The target is the PAS domain S-box protein from Nostoc sphaeroides.

Target sequence: MGYLGEVTALISVPLFHFYDSLVLLSVLANASNSEKEVWLNRVNINQEKMQRWAHDAPMNYLHKFQLVEAEKARVLGQVLEAEEFYEQAIAGASENKFIQEEALAYELAAKFYLERGRLKINTVQLRIFGTNFRPVETRNFASLPRFLGLTELY

Starting binder sequence: DDDDDDEKIAMMIAKAAMLRLVAKYGADPDDEEEIVDMLKKYAKEKGKNRSEEEIREVAKIMLKKMNQ

Co-folded model of the target and the binder:
């Protein structure tokens, strides 16, 4: 574990905390109550570190912080907060050219709305996304994954 | 309405899928010829035989939708 290994680890440290939090939150629903407490505390510790990084270099880290906050709000049932953080994370990832994180943010947001769509989908439309997606254009774009053979992804 | 919500979800999924594809092949999402090259590589990797015309039509749709 030479100098190069230490430099490589330092470069990836914020990314480790980012994905560590996302993994924990993705499995939280299946956790026991005691596990939920421990895993949420670990996410909160990760977010304290991520928040400092987002303060020092917001273009690189703010959208990462926000995406984890969105997932945390989701698992806590804080619907309006989750929606707001997803929008912020998507916008930040897009503006700062983090293409894979933008894709991840869209995917997580879509799963969140899909889960709620089985319960209260029209409330989301009224509040947050007064979206200008036209049915024809949306349907044409949405069919592209099947045409390209991406169906196992979505 | 339920149709509006389904379309929003479908649009987000499509954007995620297209962005993952762009990232995988390193294409410029604003450059039609790079998108065409990406789609050709993807089709070949999946063993799909797509005509030049089909690929270019899809590329134009992707370019239009991803920049809206």
């Amino acid at each position: 574990m030479g100098y190069l290994g230490e430099v490589t680890a330092l470069i990836s440290v914020p990314l480790f905390h980012f994905y560590d939090s996302l993994v924990l939150l993705s499995v939280l629903a299946n956790a026991s109550n005691s596990e939920k407490e421990v895993w949420l505390n670990r996410v909160n510790i990760n977010q304290e570190k991520m928040q400092r990084w987002a303060h020092d270099a917001p273009m690189n880290y703010l959208h990462k912080f926000q995406l984890v906050e969105a997932e945390k709000a989701r698992v806590l049932g804080q619907v309006l907060e989750a929606e707001e953080f997803y929008e912020q994370a998507i916008a930040g990832a897009s503006e700062n050219k983090f293409i894979q994180e933008e894709a991840l943010a869209y995917e997580l947001a879509a799963k969140f709305y899909l889960e709620r769509g089985r319960l209260k989908i029209n409330t989301v439309q009224l509040r947050i996304f007064g979206t200008n997606f036209r049915p024809v254009e949306t349907r044409n774009f949405a069919s592209l994954p099947r045409f390209l053979g991406l169906t196992e992804l979505y | 309405d339920d149709d509006d919500d389904d379309e929003k979800i479908a649009m987000m999924i499509a954007k995620a899928a297209m962005l993952r594809l762009v990232a995988k092949y390193g294409a410029d999402p604003d450059d039609e010829e790079e998108i065409v090259d990406m789609l050709k590589k993807y089709a070949k990797e999946k063993g799909k035989n797509r005509s030049e015309e089909e690929i270019r039509e899809v590329a134009k749709i992707m370019l239009k939708k991803m920049n809206q």

All structures and effects described here come from computational prediction, and no binding has been measured.

## Step 1: I13D + A14V + L39A

I13D + A14V + L39A comes out far behind the starting design in the prediction, so that design remains the reference, the best so far. Binder Ile13 and Ala14, on helix 1, originally touch target Tyr154 and Phe141/Pro145 respectively, while Leu39 on helix 2 meets target Leu148. The variant has no reliable pose. A charge among nonpolar groups is a plausible cause, but the mutations cannot be separated.

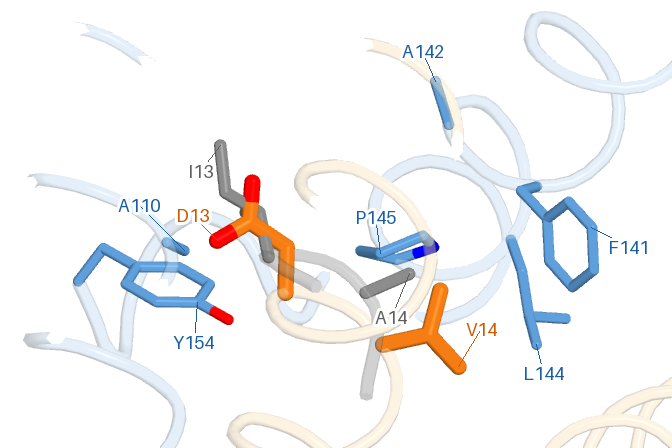
I13D and A14V near target Phe141, Pro145 and Tyr154, with old side chains gray, new ones orange and target residues blue. Throughout, dashed lines are the polar contacts of just the one model drawn; the discussion ignores those that don't recur across predictions.

## Step 2: A43D

The predicted effect of A43D is positive, making it the reference. Neither side chain at this helix 2 position steadily touches the target, so the benefit appears indirect. The pose shifts: binder Asp6 gains a salt bridge to target Arg139, while binder Tyr42 loses target Leu148.

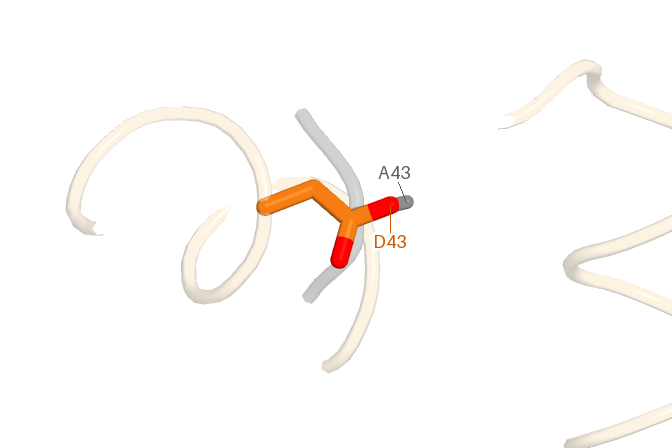
A43D, with no target residue close enough to draw.

## Step 3: I9V

I9V leaves predicted affinity about level and is not kept. Both branched side chains pack from helix 1 against target Tyr113 and Leu114, which suggests that isoleucine's extra carbon is dispensable.

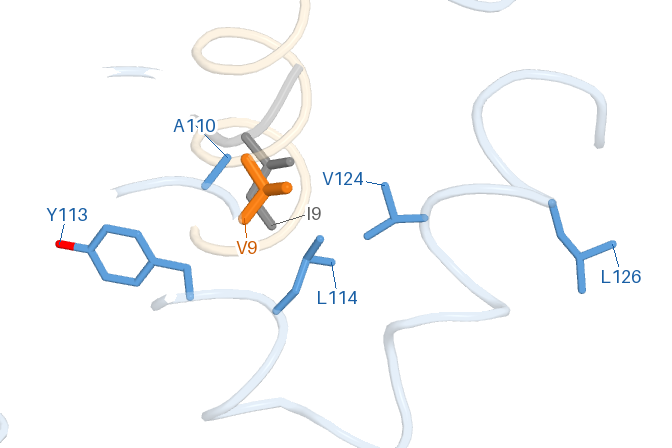
I9V beside target Tyr113 and Leu114.

## Step 4: I13L

By the score, I13L roughly ties with the reference, which stands. Binder Leu13 keeps the packing on target Phe141 and the backbone hydrogen bond to Tyr154, and trades packing on Tyr154 for Ala110. Either nonpolar isomer seems to fit.

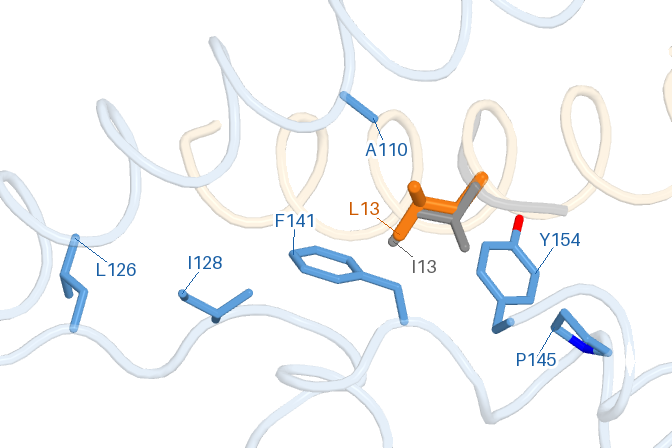
I13L among target Ala110, Phe141 and Tyr154.

## Step 5: K8M + E34A + V58L

K8M + E34A + V58L comes out ahead in the prediction and becomes the reference. Binder Met8 gives up lysine's hydrogen bond to target Tyr113 but still packs against it. On helix 3, Leu58 reaches target Phe147 as well as Leu148, which valine already touches. Binder position 34 has no steady contact either way. Broader nonpolar packing may explain the gain, though no single mutation can claim it.

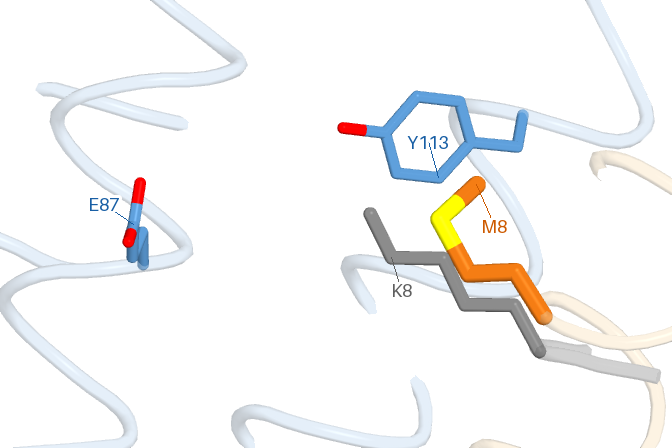
K8M with target Glu87 and Tyr113.

## Step 6: I9V + A10M + M18G

Predicted affinity is much lower with I9V + A10M + M18G, and all three are dropped. The pose shifts, and binder position 10 moves from target Phe141 and Ala142 to Phe129. Glycine at 18 removes the packing on target Leu144 and Leu148 and may also loosen helix 1. Since I9V is neutral in step 3 and again keeps its contacts, suspicion falls on the other two.

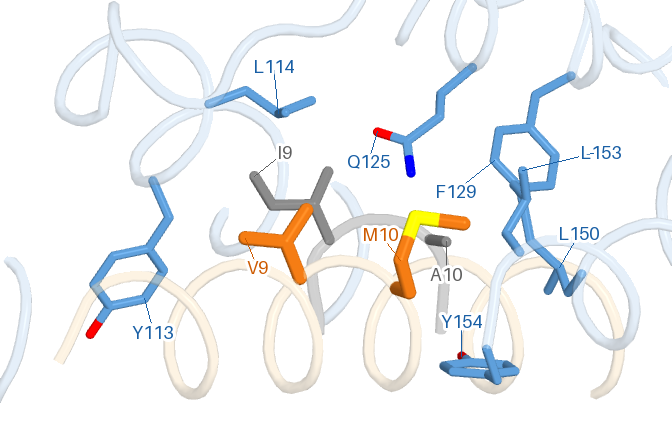
A10M and I9V near target Tyr113, Leu114 and Phe129.

## Step 7: M18K + R20I + R50N

M18K + R20I + R50N is far inferior by the score and is discarded. No dependable pose emerges. In the reference, binder Met18 lies against target Leu144 and Leu148, Arg20 forms a salt bridge with target Glu107, and loop residue Arg50 only grazes the target. Putting a charge on the leucines while removing one beside the glutamate probably mismatches both sites.

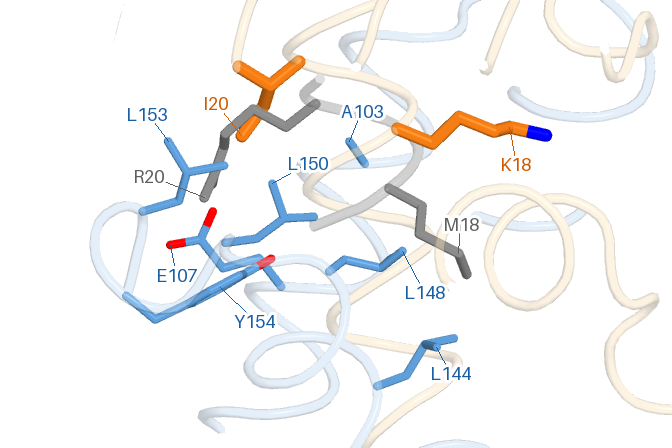
R20I and M18K laid onto the earlier pose, near target Glu107, Leu144 and Leu148.

## Step 8: D5M

With D5M, predicted affinity is higher, and the mutation is carried forward. Near the start of helix 1, binder Asp5 forms a salt bridge with target Lys120, whereas Met5 packs on target Tyr113. Exposed ion pairs compete with water, so covering an aromatic ring may be worth more.

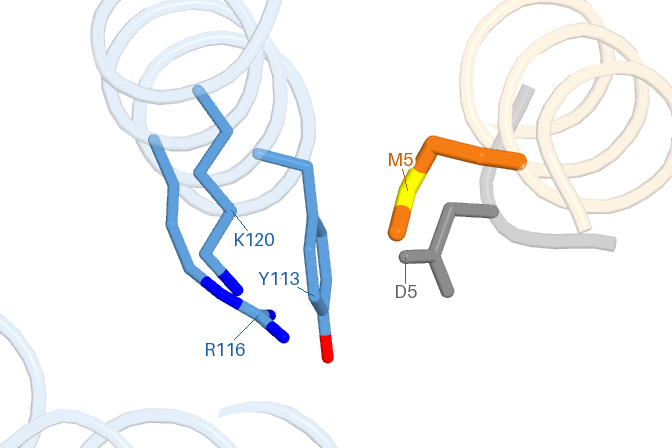
D5M near target Tyr113, Arg116 and Lys120.

## Step 9: K48I

K48I has a negative predicted effect, so lysine stays. From the binder's loop, Lys48 hydrogen-bonds to the backbone of target Gly149. Isoleucine's side chain cannot donate that bond and finds no lasting contact instead, which likely accounts for the loss.

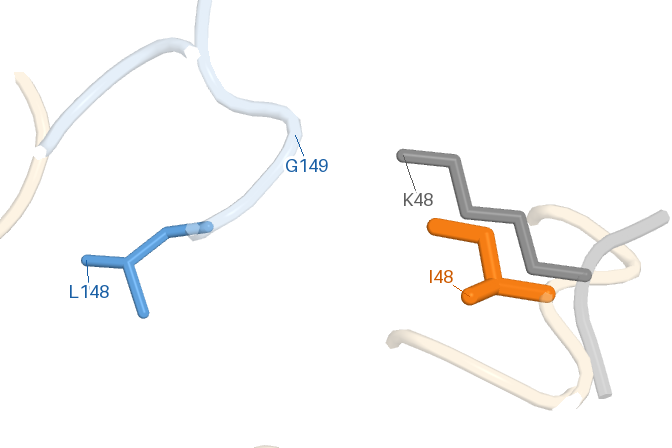
K48I beside target Leu148 and Gly149.

## Step 10: R50Q

R50Q falls behind in the prediction and is set aside. In the current reference, binder Arg50 hydrogen-bonds to the backbone of target Leu148. The shorter glutamine rests on target Phe147 instead, apparently too little compensation. Binder Leu21 also loses target Leu150.

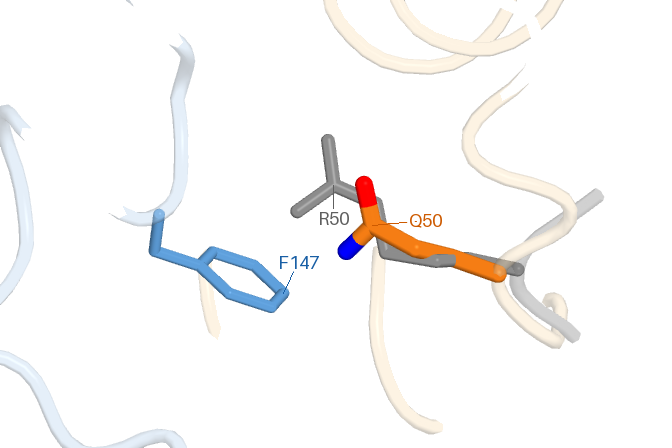
R50Q beside target Phe147, with the old binder laid onto the new pose.

## Step 11: V22L

Predicted affinity is lower for V22L, and valine is retained. Binder Val22, late in helix 1, packs on target Ile99. Leucine loses that contact, as does binder Pro29, suggesting that shape matters here as well as hydrophobicity.

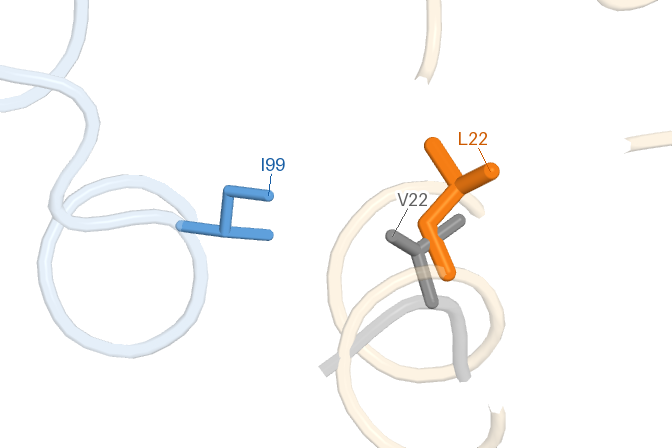
V22L next to target Ile99.

## Step 12: E52D

The predicted effect of E52D is negligible, and the reference is unchanged. This helix 3 position keeps its charge and makes no steady target contact with either residue.

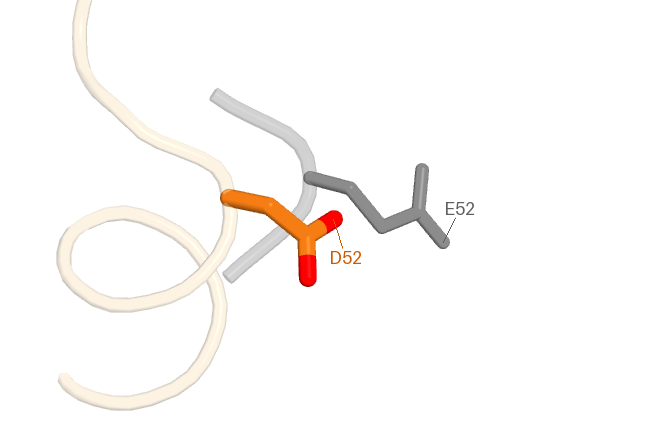
E52D, with no target residue within drawing range.

## Step 13: A23L

A23L is much inferior by the score and is not adopted. Binder Ala23 sits against target Gln100. Leucine touches Ile99 too, but the binder's Val22 loses its own contact with Ile99. The larger side chain probably crowds this end of helix 1.

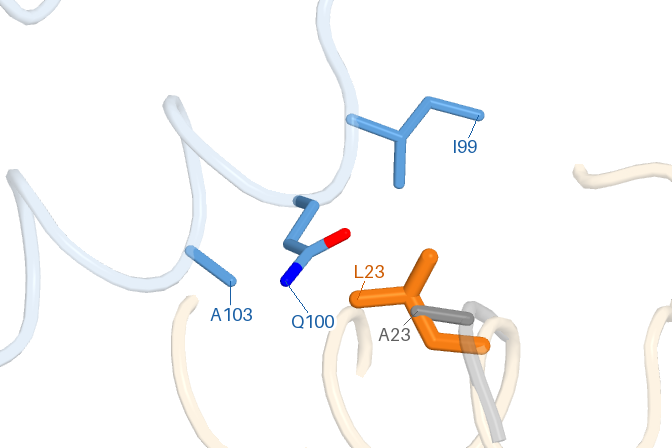
A23L near target Ile99, Gln100 and Ala103.

## Step 14: M11W + K15I + K48M

M11W + K15I + K48M lands far behind in the prediction, leaving the reference in place. The pose shifts as binder position 11 moves from target Phe141 to Leu144. Position 15 keeps target Tyr106 but loses Phe141, and Met48 lacks the bond to target Gly149. That last loss echoes step 9, although the helix 1 mutations may add to the cost.

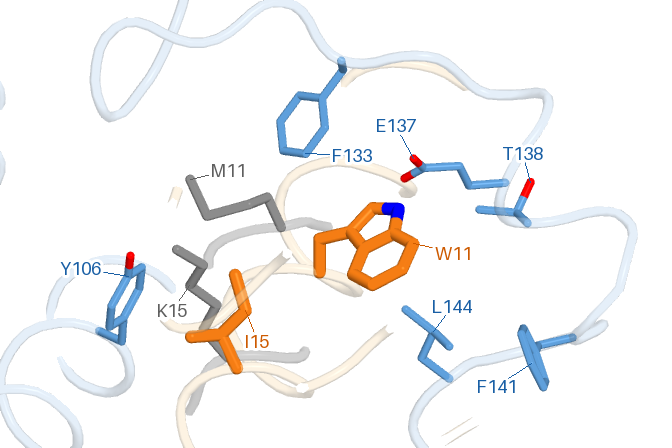
M11W and K15I near target Tyr106, Phe141 and Leu144.

## Step 15: D2E

D2E makes essentially no difference to predicted affinity and is left out. At the binder's tip, aspartate brushes target Ile121 and glutamate brushes Arg118, so neither is likely to contribute much.

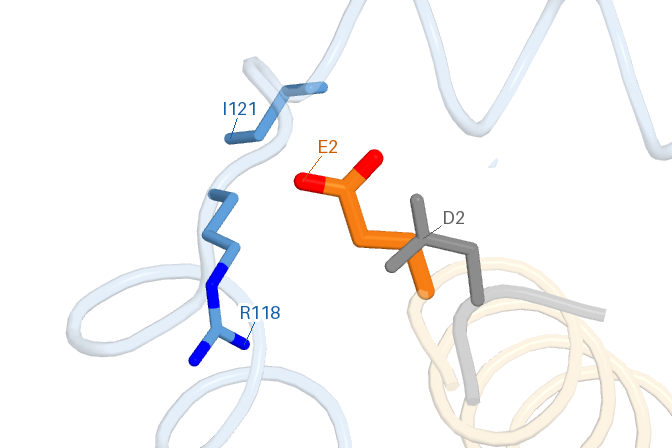
D2E near target Arg118 and Ile121.

## Step 16: A14L + A16S + R50Y

A14L + A16S + R50Y is superior by the score and takes over as the reference. Binder Ser16 keeps alanine's packing on target Tyr106 and Glu107 and adds a hydrogen bond to the Ala103 backbone. Leu14 retains target Leu144 but loses Phe141 and Pro145. Tyr50 exchanges arginine's backbone bond for packing on target Phe147, and in the shifted pose binder Leu39 and Tyr42 join it there.

Glutamine makes a similar exchange in step 10 and falls behind. An aromatic ring may suit Phe147 better, but the gain could equally come from the accompanying mutations.

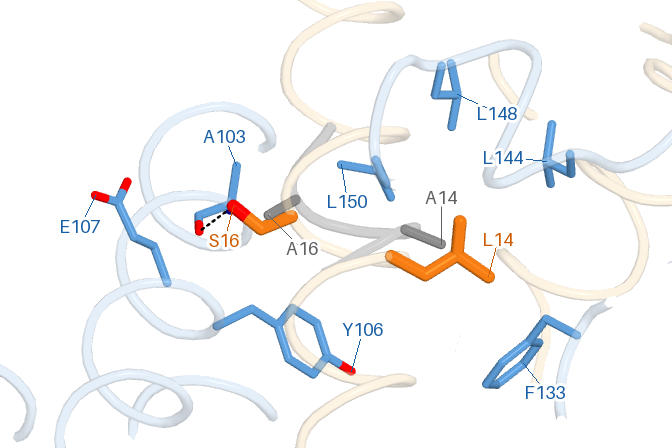
A14L and A16S near target Ala103, Tyr106, Glu107 and Leu144.

## Step 17: M12Q + L19A + Y42D

The predicted effect of M12Q + L19A + Y42D is strongly negative, and the set is dropped. No trustworthy pose remains. In the reference, binder Met12 packs on target Tyr106, Ala109, Ala110 and Tyr113; Leu19 on target Ile99, Glu102, Ala103 and Tyr106; and Tyr42 on target Phe147 and Leu148. Smaller or more polar replacements presumably undo this packing, in unknown shares.

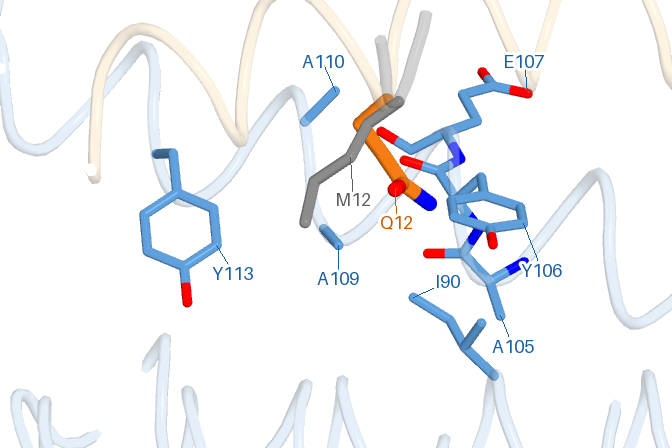
M12Q laid onto the earlier pose, among target Tyr106, Ala109, Ala110 and Tyr113.

## Step 18: P29M + L39Y + D43G

For P29M + L39Y + D43G, predicted affinity is far lower, so the reference holds. Binder Tyr39 adds target Leu148 to leucine's Phe147 contact, but Gly43 loses the Phe147 packing that Asp43 has acquired, and Met29 loses proline's faint touch on target Ile99. The pose shifts, and binder Ala10 and Ile13 leave target Phe129. Glycine may also destabilize helix 2.

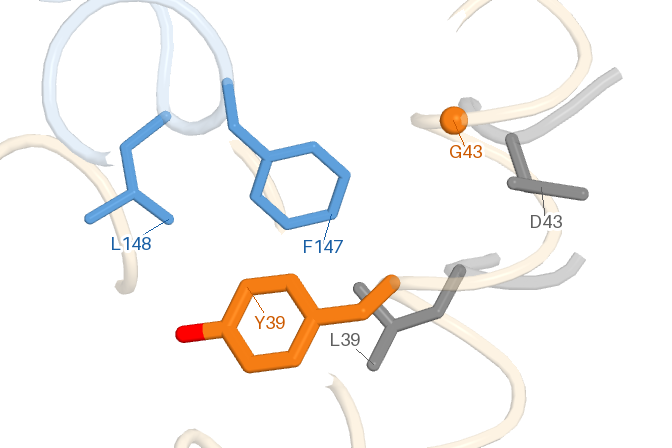
L39Y and D43G beside target Phe147 and Leu148.

## Step 19: D6N + D43F + K65F

D6N + D43F + K65F comes out far behind in the prediction and is not retained. Binder Asn6 still touches target Arg127 but loses aspartate's salt bridge to it and the packing on Ile128. Phe43 keeps target Phe147, and Phe65 newly reaches target Phe141 and Leu144. Meanwhile binder Ala10 and Ile13 lose target Phe129, and Lys48 loses its bond to the Phe147 backbone. These losses apparently outweigh the added packing.

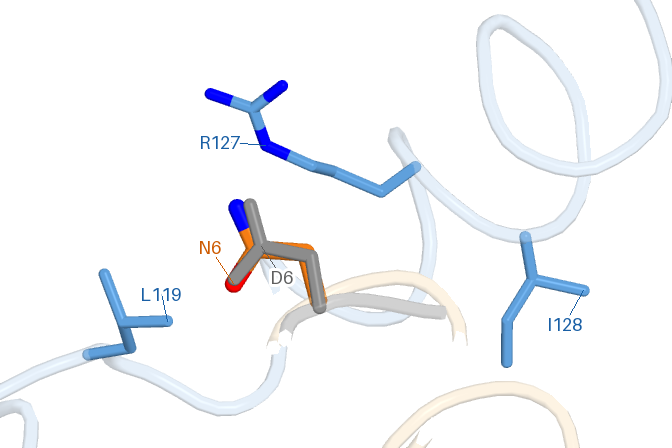
D6N near target Arg127 and Ile128.

## What the predictions favor

The best design is the reference from step 16, carrying D5M + K8M + A14L + A16S + E34A + A43D + R50Y + V58L. It has a confidently modelled interface and far higher predicted affinity than the start.

Final binder sequence: DDDDMDEMIAMMILKSAMLRLVAKYGADPDDEEAIVDMLKKYDKEKGKNYSEEEIRELAKIMLKKMNQ

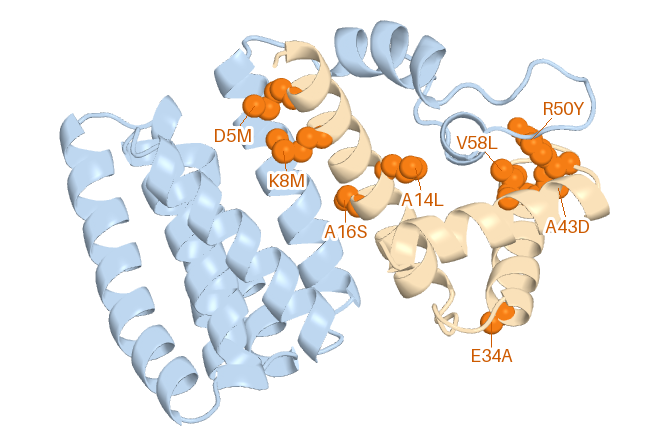
The final complex, with the target pale blue, the binder pale orange and side chains that differ from the start as orange spheres.

The predictions favor a largely nonpolar face on binder helix 1. Met5, Met8, Ile9 and Met12 surround target Tyr113, Met12 and Leu19 meet target Tyr106, and Leu14 and Met18 lie on target Leu144. Compact residues suit binder positions 22 and 23, opposite target Ile99 and Gln100. Target Phe147 gathers a second nonpolar and aromatic cluster from binder Leu39, Tyr42, Tyr50 and Leu58.

The favored polar groups have specific partners: binder Asp6 with target Arg127, Arg20 with target Glu107, and Ser16 and Lys48 with the target backbone. Aspartate is also preferred at binder position 43.

The results argue against leucine at binder position 22 or 23, glutamine at 50 and nonpolar replacements for Lys48. Less certainly, because the evidence comes from combined mutations, they also discourage charges on the nonpolar face, glycine within the helices and trimming the large packing side chains.